# Side-chain swaps in a minibinder against a Rhizorhabdus monooxygenase

## The starting design and how it sat

The target was an antibiotic biosynthesis monooxygenase from Rhizorhabdus, possibly one domain of it, and the binder was an 87-residue helical miniprotein. Every structure and binding verdict here came from computation rather than experiment.

Target sequence: MVYVVAELSVRPGTEAEFEAVAAELMQEVRAREPEVQLYQFTKIRGRDGVYRVIERYASEAALEKHMAEPHLRAAMEKMGPLLAARPQLEKCDPVGVA

Starting binder sequence: SEAKEKLYQIYTILWFFEPEAVLRDDDNPELFEVLDELFDILEEALESGDEEEYLERLYEVIEEKYEEAEEDGDEEALALLDALMEV

Computed backbone of the complex, before any changes:
Amino acid sequence: MVYVVAELSVRPGTEAEFEAVAAELMQEVRAREPEVQLYQFTKIRGRDGVYRVIERYASEAALEKHMAEPHLRAAMEKMGPLLAARPQLEKCDPVGVA
Amino acid sequence: SEAKEKLYQIYTILWFFEPEAVLRDDDNPELFEVLDELFDILEEALESGDEEEYLERLYEVIEEKYEEAEEDGDEEALALLDALMEV
């Protein structure tokens, strides 16, 4: 079981467009990737245009497969022009599971 | 502007390579260096608003890194840099 936490920042005025792409991506992940256990874009309260993506994969192989999916690539093509800062990604292990 | 549009195209390409580099991080120090330097310039460009000057700097750095990656035979860095040179 692998967690990924991402932080994405978007240009002012692009929030609605970004959220529409994120909604489509979340729908595709939930429909097509049963080994992705959690995949949620969230808005950080008090920080306009800053999002945290919270993800959980059944395995390293599920994460690798997700990174190769065409629907992720399509969403990234739409999101790239909206970004204001370098995305931050961290792969995390669960605490209390050894 | 055309320069601003190209900056965002470059950003999108770096975005495609970022998860591979970050989530596998210990295998590819030259790719990390290319991403770090280019993202730093892009962030400065977007904050300053002087897009044409920063775009010129980006192309200079891309060309330098391409020559280095070619000499080192770093296929992953070359894949990124080839995509960037098409912008």
């Amino acid at each position: 079981m692998v967690y990924v936490v991402a932080e994405l920042s978007v240009r002012p005025g692009t929030e609605a467009e970004f959220e529409a792409v994120a909604a489509e991506l979340m729908q595709e992940v939930r429909a097509r990737e049963p080994e992705v256990q959690l995949y949620q874009f969230t808005k950080i309260r008090g920080r306009d245009g800053v999002y945290r993506v919270i993800e959980r994969y059944a395995s390293e192989a599920a994460l690798e497969k997700h990174m190769a999916e065409p629907h992720l690539r399509a969403a990234m093509e739409k999101m790239g022009p909206l970004l204001a800062a370098r995305p931050q990604l961290e792969k995390c292990d669960p605490v209390g599971v050894a | 502007s055309e320069a601003k549009e190209k900056l965002y195209q470059i950003y999108t390409i770096l975005w495609f390579f970022e998860p591979e580099a970050v989530l596998r991080d210990d295998d590819n120090p030259e790719l990390f260096e290319v991403l770090d330097e280019l993202f730093d310039i892009l962030e400065e460009a977007l904050e300053s608003g002087d897009e044409e000057e920063y775009l010129e700097r980006l192309y200079e750095v891309i060309e330098e890194k391409y020559e280095e990656a070619e000499e080192d035979g770093d296929e992953e860095a070359l894949a990124l840099l080839d995509a960037l040179m098409e912008v």

The binder's first helix lay across the target. Tyr8 met target Arg11, Tyr11 lay along the loop carrying target Leu83 to Arg86, and Trp15 sat among target Leu8, Met76, Leu83 and Pro87. Further along, Phe16 rested on the target helix bearing Arg73, while Leu23 reached target Met67 and Lys91. Glu18, together with Asp36, Phe39 and Glu43 of the second helix, gathered around target Arg86.

Each variant was built on and compared with the reference, the best design up to that point. Residues belong to the binder unless marked as the target's.

## The hydrophobic face

When W15M was applied, predicted binding weakened. Trp15 had spanned target Leu8, Met76, Leu83 and Pro87, whereas the methionine variant could not be placed reliably. A thin, flexible side chain probably could not cover this nonpolar patch as the broad indole had. The swap was dropped.

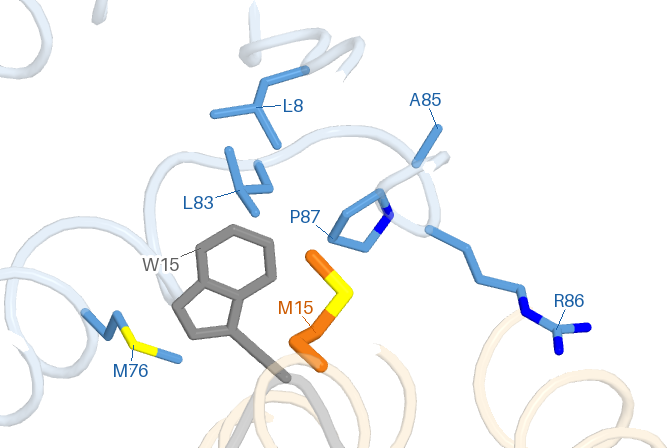
W15M near target Leu8, Met76, Leu83 and Pro87, with the old side chain gray, the new one orange and target residues blue. In every panel, a dashed line is a polar contact in that particular model; the description keeps to bonds found in a majority of the models.

The effect of L23S+F39L was a large drop in predicted engagement, and the pair was discarded. Leu23 had touched target Met67 and Lys91, and Phe39 had leaned on target Arg86 and Pro87. No dependable binding mode remained. Both swaps removed nonpolar surface, so either could have been responsible.

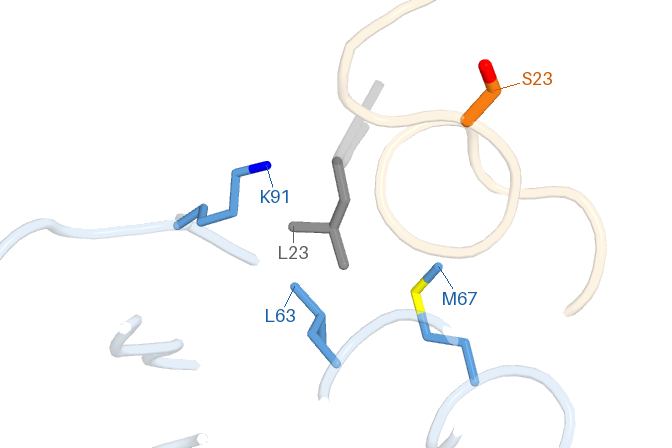
L23S near target Leu63, Met67 and Lys91, with the variant laid onto the earlier design's pose.

## Positions 8 and 11 and their partners

Introducing Y8W+L46H left predicted binding steady, and the reference stood. Trp8 lay against target Arg11 as tyrosine had, and neither residue at position 46 made lasting contact. Glu18 gained target Leu89, while Tyr11 lost target Arg86 and Thr12 lost target Gly80. The larger ring found no new partner.

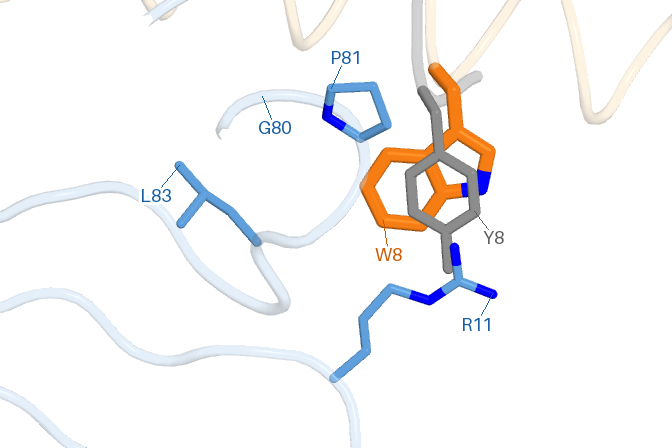
Y8W beside target Arg11, Gly80, Pro81 and Leu83.

The predicted consequence of Y11S+L23M was preserved binding, so neither swap was kept. Ser11 only grazed target Gly80, giving up tyrosine's nonpolar contacts and its hydrogen bonds to the backbone of target Ala85 and Arg86. Met23 retained leucine's contacts and added target Val4. A gain at one site may have offset a loss at the other.

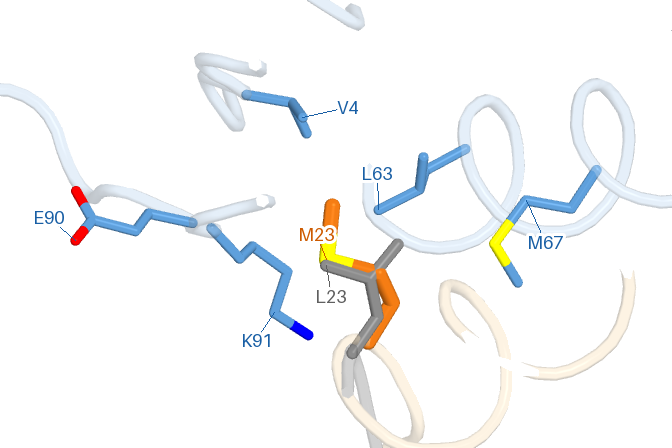
L23M among target Val4, Leu63, Met67, Glu90 and Lys91.

Relative to the reference, Y11F made the modelled interaction stronger. The ring still lay against target Leu83, Ala85 and Arg86, but the hydrogen bonds to the target backbone were gone. Burying a hydroxyl means stripping away its water, and those bonds may not have repaid that cost. Phe11 was carried forward.

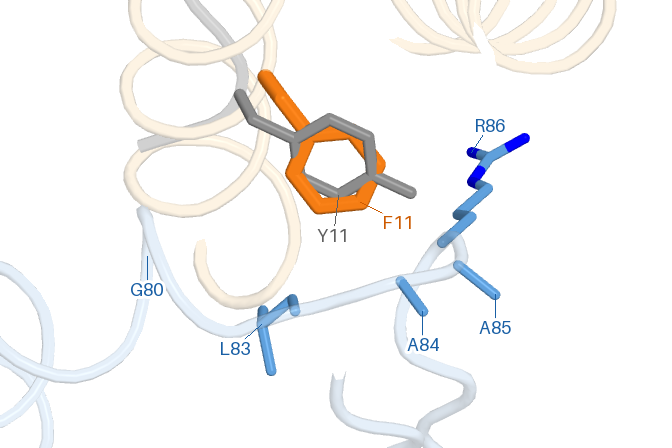
Y11F against target Gly80, Leu83, Ala84, Ala85 and Arg86.

## Along the first helix

The F16Q+R24W variant was predicted to bind worse and was set aside. Gln16 traded the ring's contacts with target Arg73, Met76 and Glu77 for a hydrogen bond to that glutamate's backbone. Trp24 lay on target Met67, Leu89 and Lys91, where arginine had made only glancing contact. The binder shifted, and Glu18 lost its salt bridge to target Arg86, so the new contacts may have come at the expense of the overall fit.

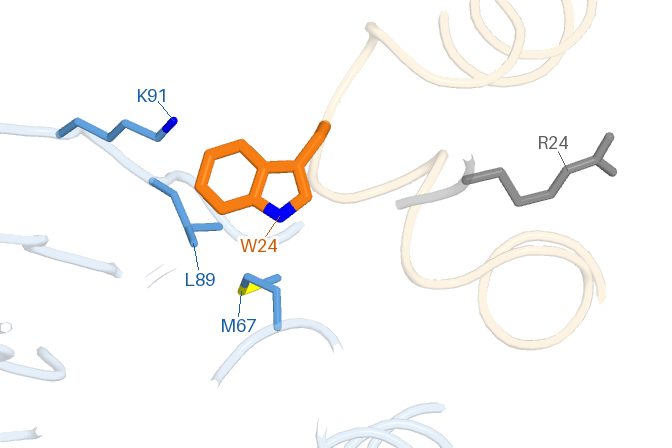
R24W near target Met67, Leu89 and Lys91, with the old binder laid onto the new pose.

When Y8D+E18D was applied, predicted binding strengthened greatly, and both swaps entered the reference. Tyr8 had simply rested against target Arg11, but Asp8 formed a salt bridge with it and also touched target Pro81. The shorter Asp18 kept the bridge to target Arg86 while letting go of target Leu89. Short acids plausibly suited these arginines, although the two contributions could not be separated.

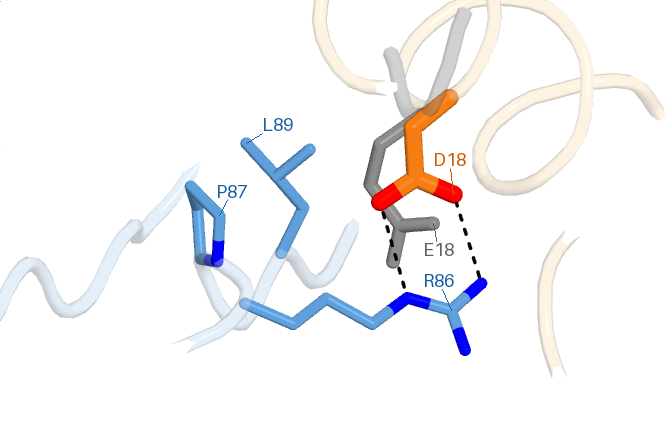
E18D beside target Arg86, Pro87 and Leu89.

## Around target Arg86

The effect of F16Y+F39M was sharply reduced engagement in the prediction, and neither was retained. Phe16 had covered target Arg73, Met76 and Glu77, and Phe39 had lain against target Arg86. With a hydroxyl added to one ring and the other ring removed, the binder had no trustworthy placement, leaving the cause unresolved.

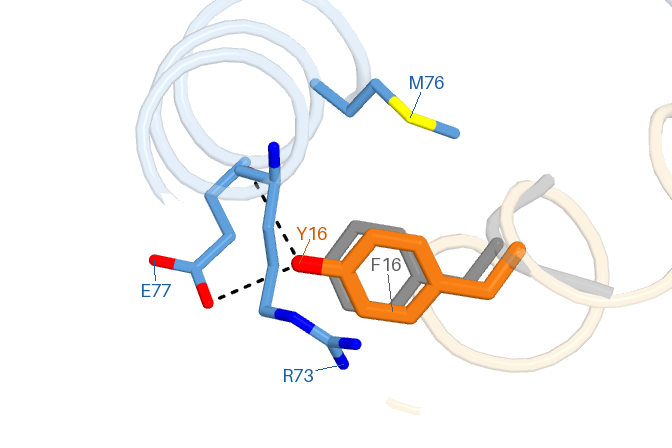
F16Y near target Arg73, Met76 and Glu77.

Introducing F39V gave much looser predicted binding, so phenylalanine stayed. This swap isolated position 39, and losing the ring that lay against target Arg86 was enough to leave the complex uncertain. An aromatic face can stack on arginine's flat, charged end, which valine cannot do. The ring may also have steadied the binder's own helices.

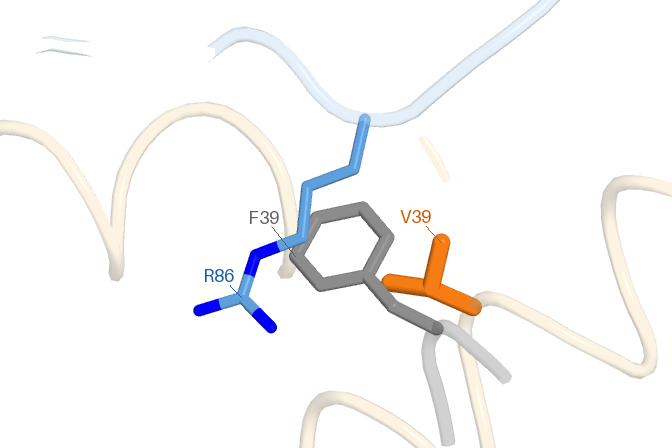
F39V next to target Arg86.

The computed consequence of F11W+V22Y+L46W was greatly weakened binding, and the set was dropped. Trp11 kept target Leu83 and Ala85, touched target Arg86 and hydrogen-bonded to the backbone of target Gly80. Tyr22 left target Leu89 for a hydrogen bond with target Arg86, and Trp46 only brushed target Ala84, where leucine had sat firmly. Asp8 lost target Arg11 and Pro81. The combined bulk may have disturbed the fit.

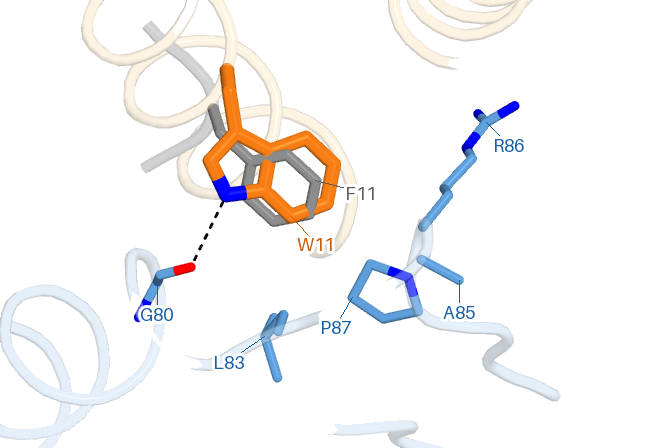
F11W among target Gly80, Leu83, Ala85, Arg86 and Pro87.

Relative to the reference, E20L+L35A+F39T made the predicted interaction far weaker and was discarded. Glu20 had only skimmed target Met67, as Leu35 had target Arg86, and the variant could not be positioned with confidence. Losing Phe39 was the likeliest cause, given the result with valine alone.

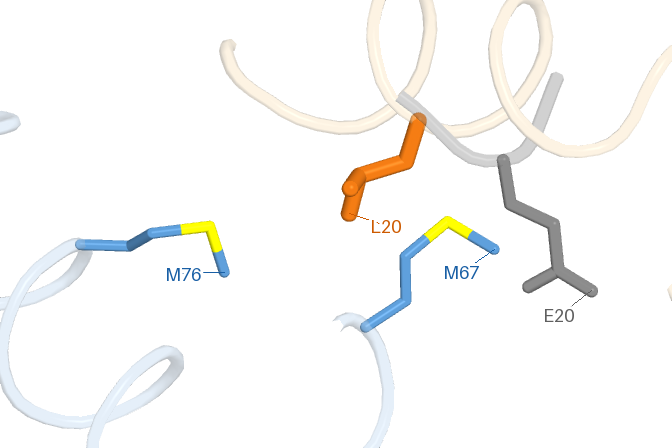
E20L near target Met67 and Met76.

## The edges of the interface

The P19T+L46K variant was predicted to bind better and became the reference. Pro19 had rested on target Leu89, whereas Thr19 lightly touched it and target Met76. Leu46 had leaned on target Ala84, and Lys46 now hydrogen-bonded to the backbone of target Leu83 and Ala84, despite the like charge of nearby target Arg11. Those bonds may have helped, as may removing a proline from the helix.

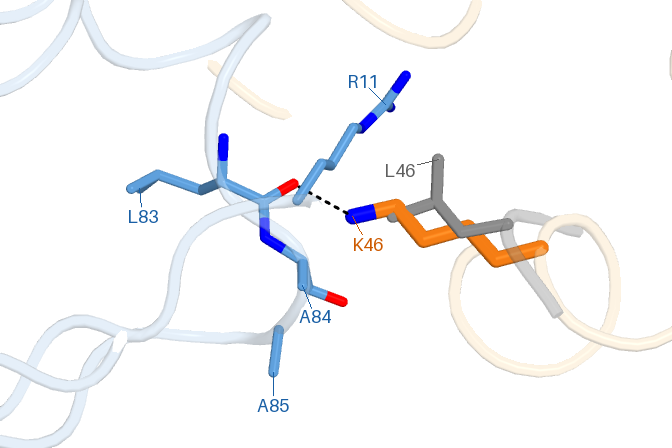
L46K beside target Arg11, Leu83, Ala84 and Ala85.

When R24N+K46W was applied, predicted binding persisted about unchanged, as did the reference. Asn24 brushed target Glu64 and Met67 just as arginine had. Trp46 exchanged lysine's hydrogen bonds and charge repulsion for nonpolar contact with target Ala84 and Ala85. This suggested that those bonds were replaceable, and that tryptophan here was not in itself harmful.

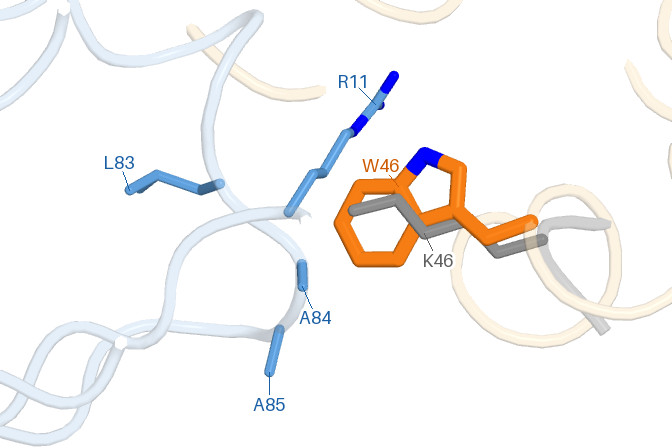
K46W beside target Arg11, Leu83, Ala84 and Ala85.

The effect of T12V on predicted engagement was negligible, and threonine stayed. Valine, similar in shape but nonpolar, kept the contact with target Glu77 and added target Met76. Phe16 and Thr19 reached target Met67, while Asp8 lost its bridge to target Arg11. The changes seemed to balance out.

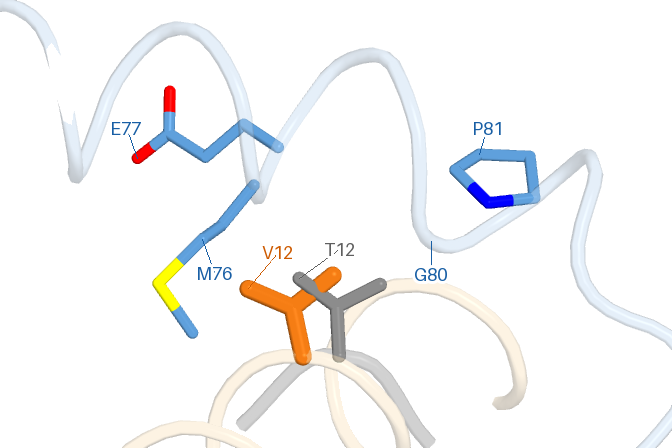
T12V near target Met76, Glu77, Gly80 and Pro81.

Introducing R24K+L35K gave steady predicted binding, and the pair was not adopted. Lys24 lost arginine's faint contact with target Glu64 and Met67. Lys35 put a positive charge near target Arg86, which leucine had scarcely reached, and Phe32 gained contact with that arginine. The Asp8 salt bridge again disappeared without a net penalty, so it did not appear indispensable.

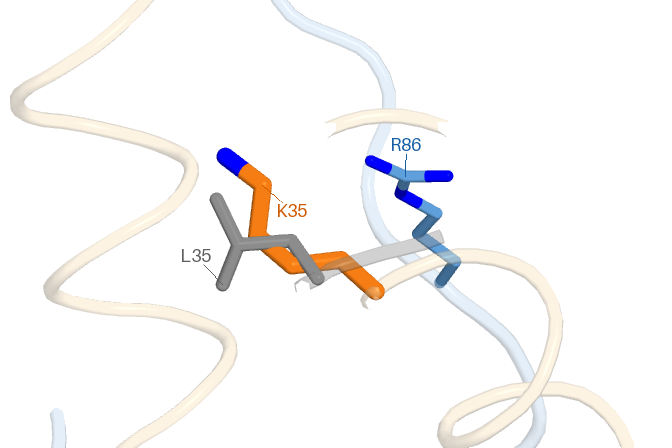
L35K next to target Arg86.

## The target loop and flanking helix

The predicted consequence of D8S+F11P+F39S was severely weakened binding, so none was kept. Ser8 lost the bridge to target Arg11 and only grazed target Pro81. Pro11 gave up phenylalanine's hold on target Leu83, Ala85, Arg86 and Pro87 for a faint touch on target Gly80, and may have distorted the helix. Ser39 still met target Arg86, but without a ring. Any of these losses could have contributed.

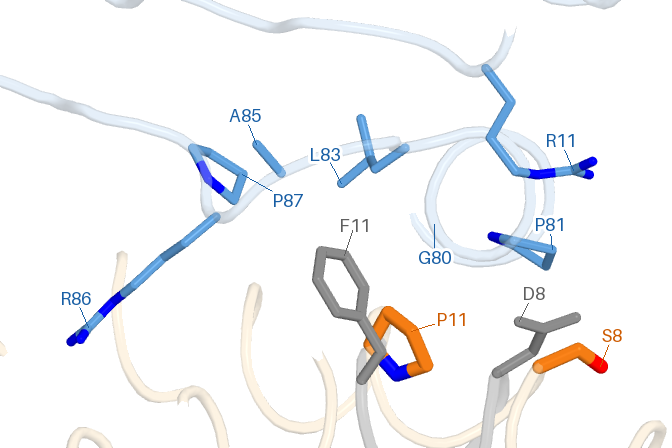
F11P and D8S near target Arg11, Gly80, Pro81, Leu83, Ala85, Arg86 and Pro87.

Relative to the reference, F16R+V22I+Y54A made the modelled interaction stronger, and all three were carried forward. Arg16 replaced the ring's contacts with target Arg73 and Met76 with a like charge near that arginine. Ile22 sat on target Leu89 as valine had, position 54 stayed clear of the target, and Asp25 gained contact with target Lys91. Isoleucine's extra carbon may have helped, but the contacts did not clearly explain the gain.

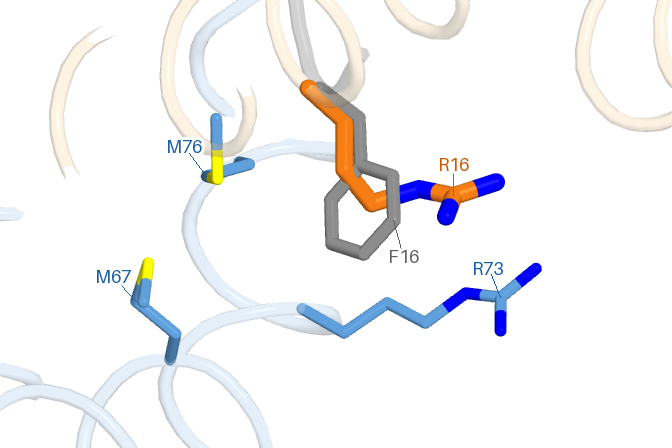
F16R near target Met67, Arg73 and Met76.

## The third helix and position 46

The E56A variant was predicted to bind about as well as the reference and was not kept. Neither side chain at this third-helix position reached the target in a lasting way, which probably explained the indifference. Elsewhere, Arg16 settled against target Arg73.

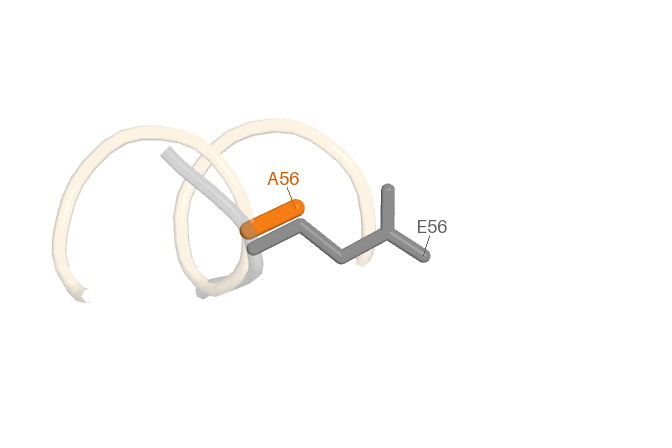
E56A, with no target residue close enough to be drawn.

When K46I was applied, predicted binding held level, and lysine stayed. Ile46 lay against target Arg11 and Ala84, giving up the backbone hydrogen bond to the latter but also shedding the charge repulsion. Glu43 gained contact with the target loop, while Phe11 lost some. Polar and nonpolar side chains again seemed interchangeable at this edge.

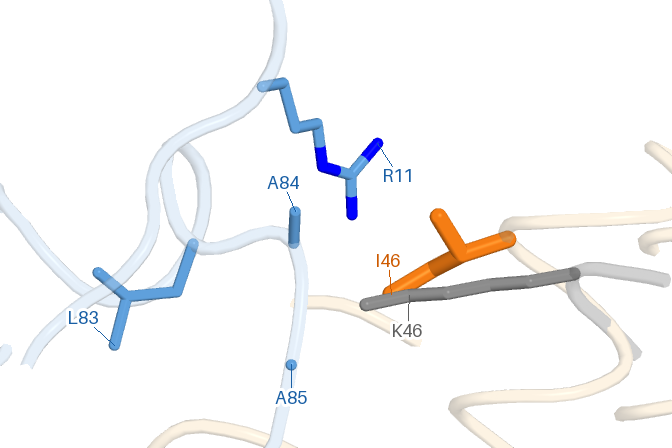
K46I beside target Arg11, Leu83, Ala84 and Ala85.

## What the target wants from a binder

The best design overall carried Y8D+Y11F+F16R+E18D+P19T+V22I+L46K+Y54A. It was predicted to bind far better than the starting design, with a confidently modelled interface.

Final binder sequence: SEAKEKLDQIFTILWRFDTEAILRDDDNPELFEVLDELFDILEEAKESGDEEEALERLYEVIEEKYEEAEEDGDEEALALLDALMEV

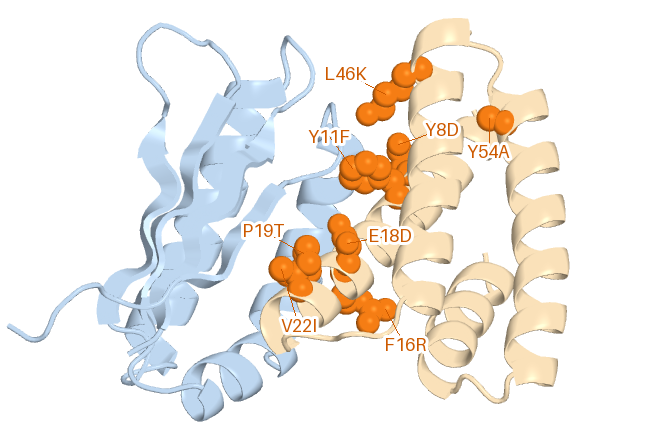
The whole final complex, with the target pale blue, the binder pale orange and side chains that differ from the start shown as orange spheres.

The predictions favored an aromatic center. Trp15 covered target Met76, Met79, Gly80, Leu83 and Pro87, Phe39 lay against target Arg86, and phenylalanine outperformed tyrosine at position 11 along the same target loop. Aliphatic side chains completed the face, with Ile22 on target Leu89 and Leu23 on target Val4, Leu63, Met67 and Leu89.

Around this center, the models favored acids facing the target's basic residues. Asp8 paired with target Arg11, Asp18 and Asp36 with target Arg86, and Asp25 with target Lys91, although only the swaps at positions 8 and 18 were tested, and those were introduced together. Positions 12, 24, 46 and 56 tolerated different chemistries, and position 16 did not require a ring.

Above all, the predictions argued against replacing Phe39, since every variant lacking it fared far worse. They also disfavored methionine in place of Trp15 and, less specifically, several bulky additions at once. Extra hydrogen bonds alone were no guarantee of stronger predicted binding.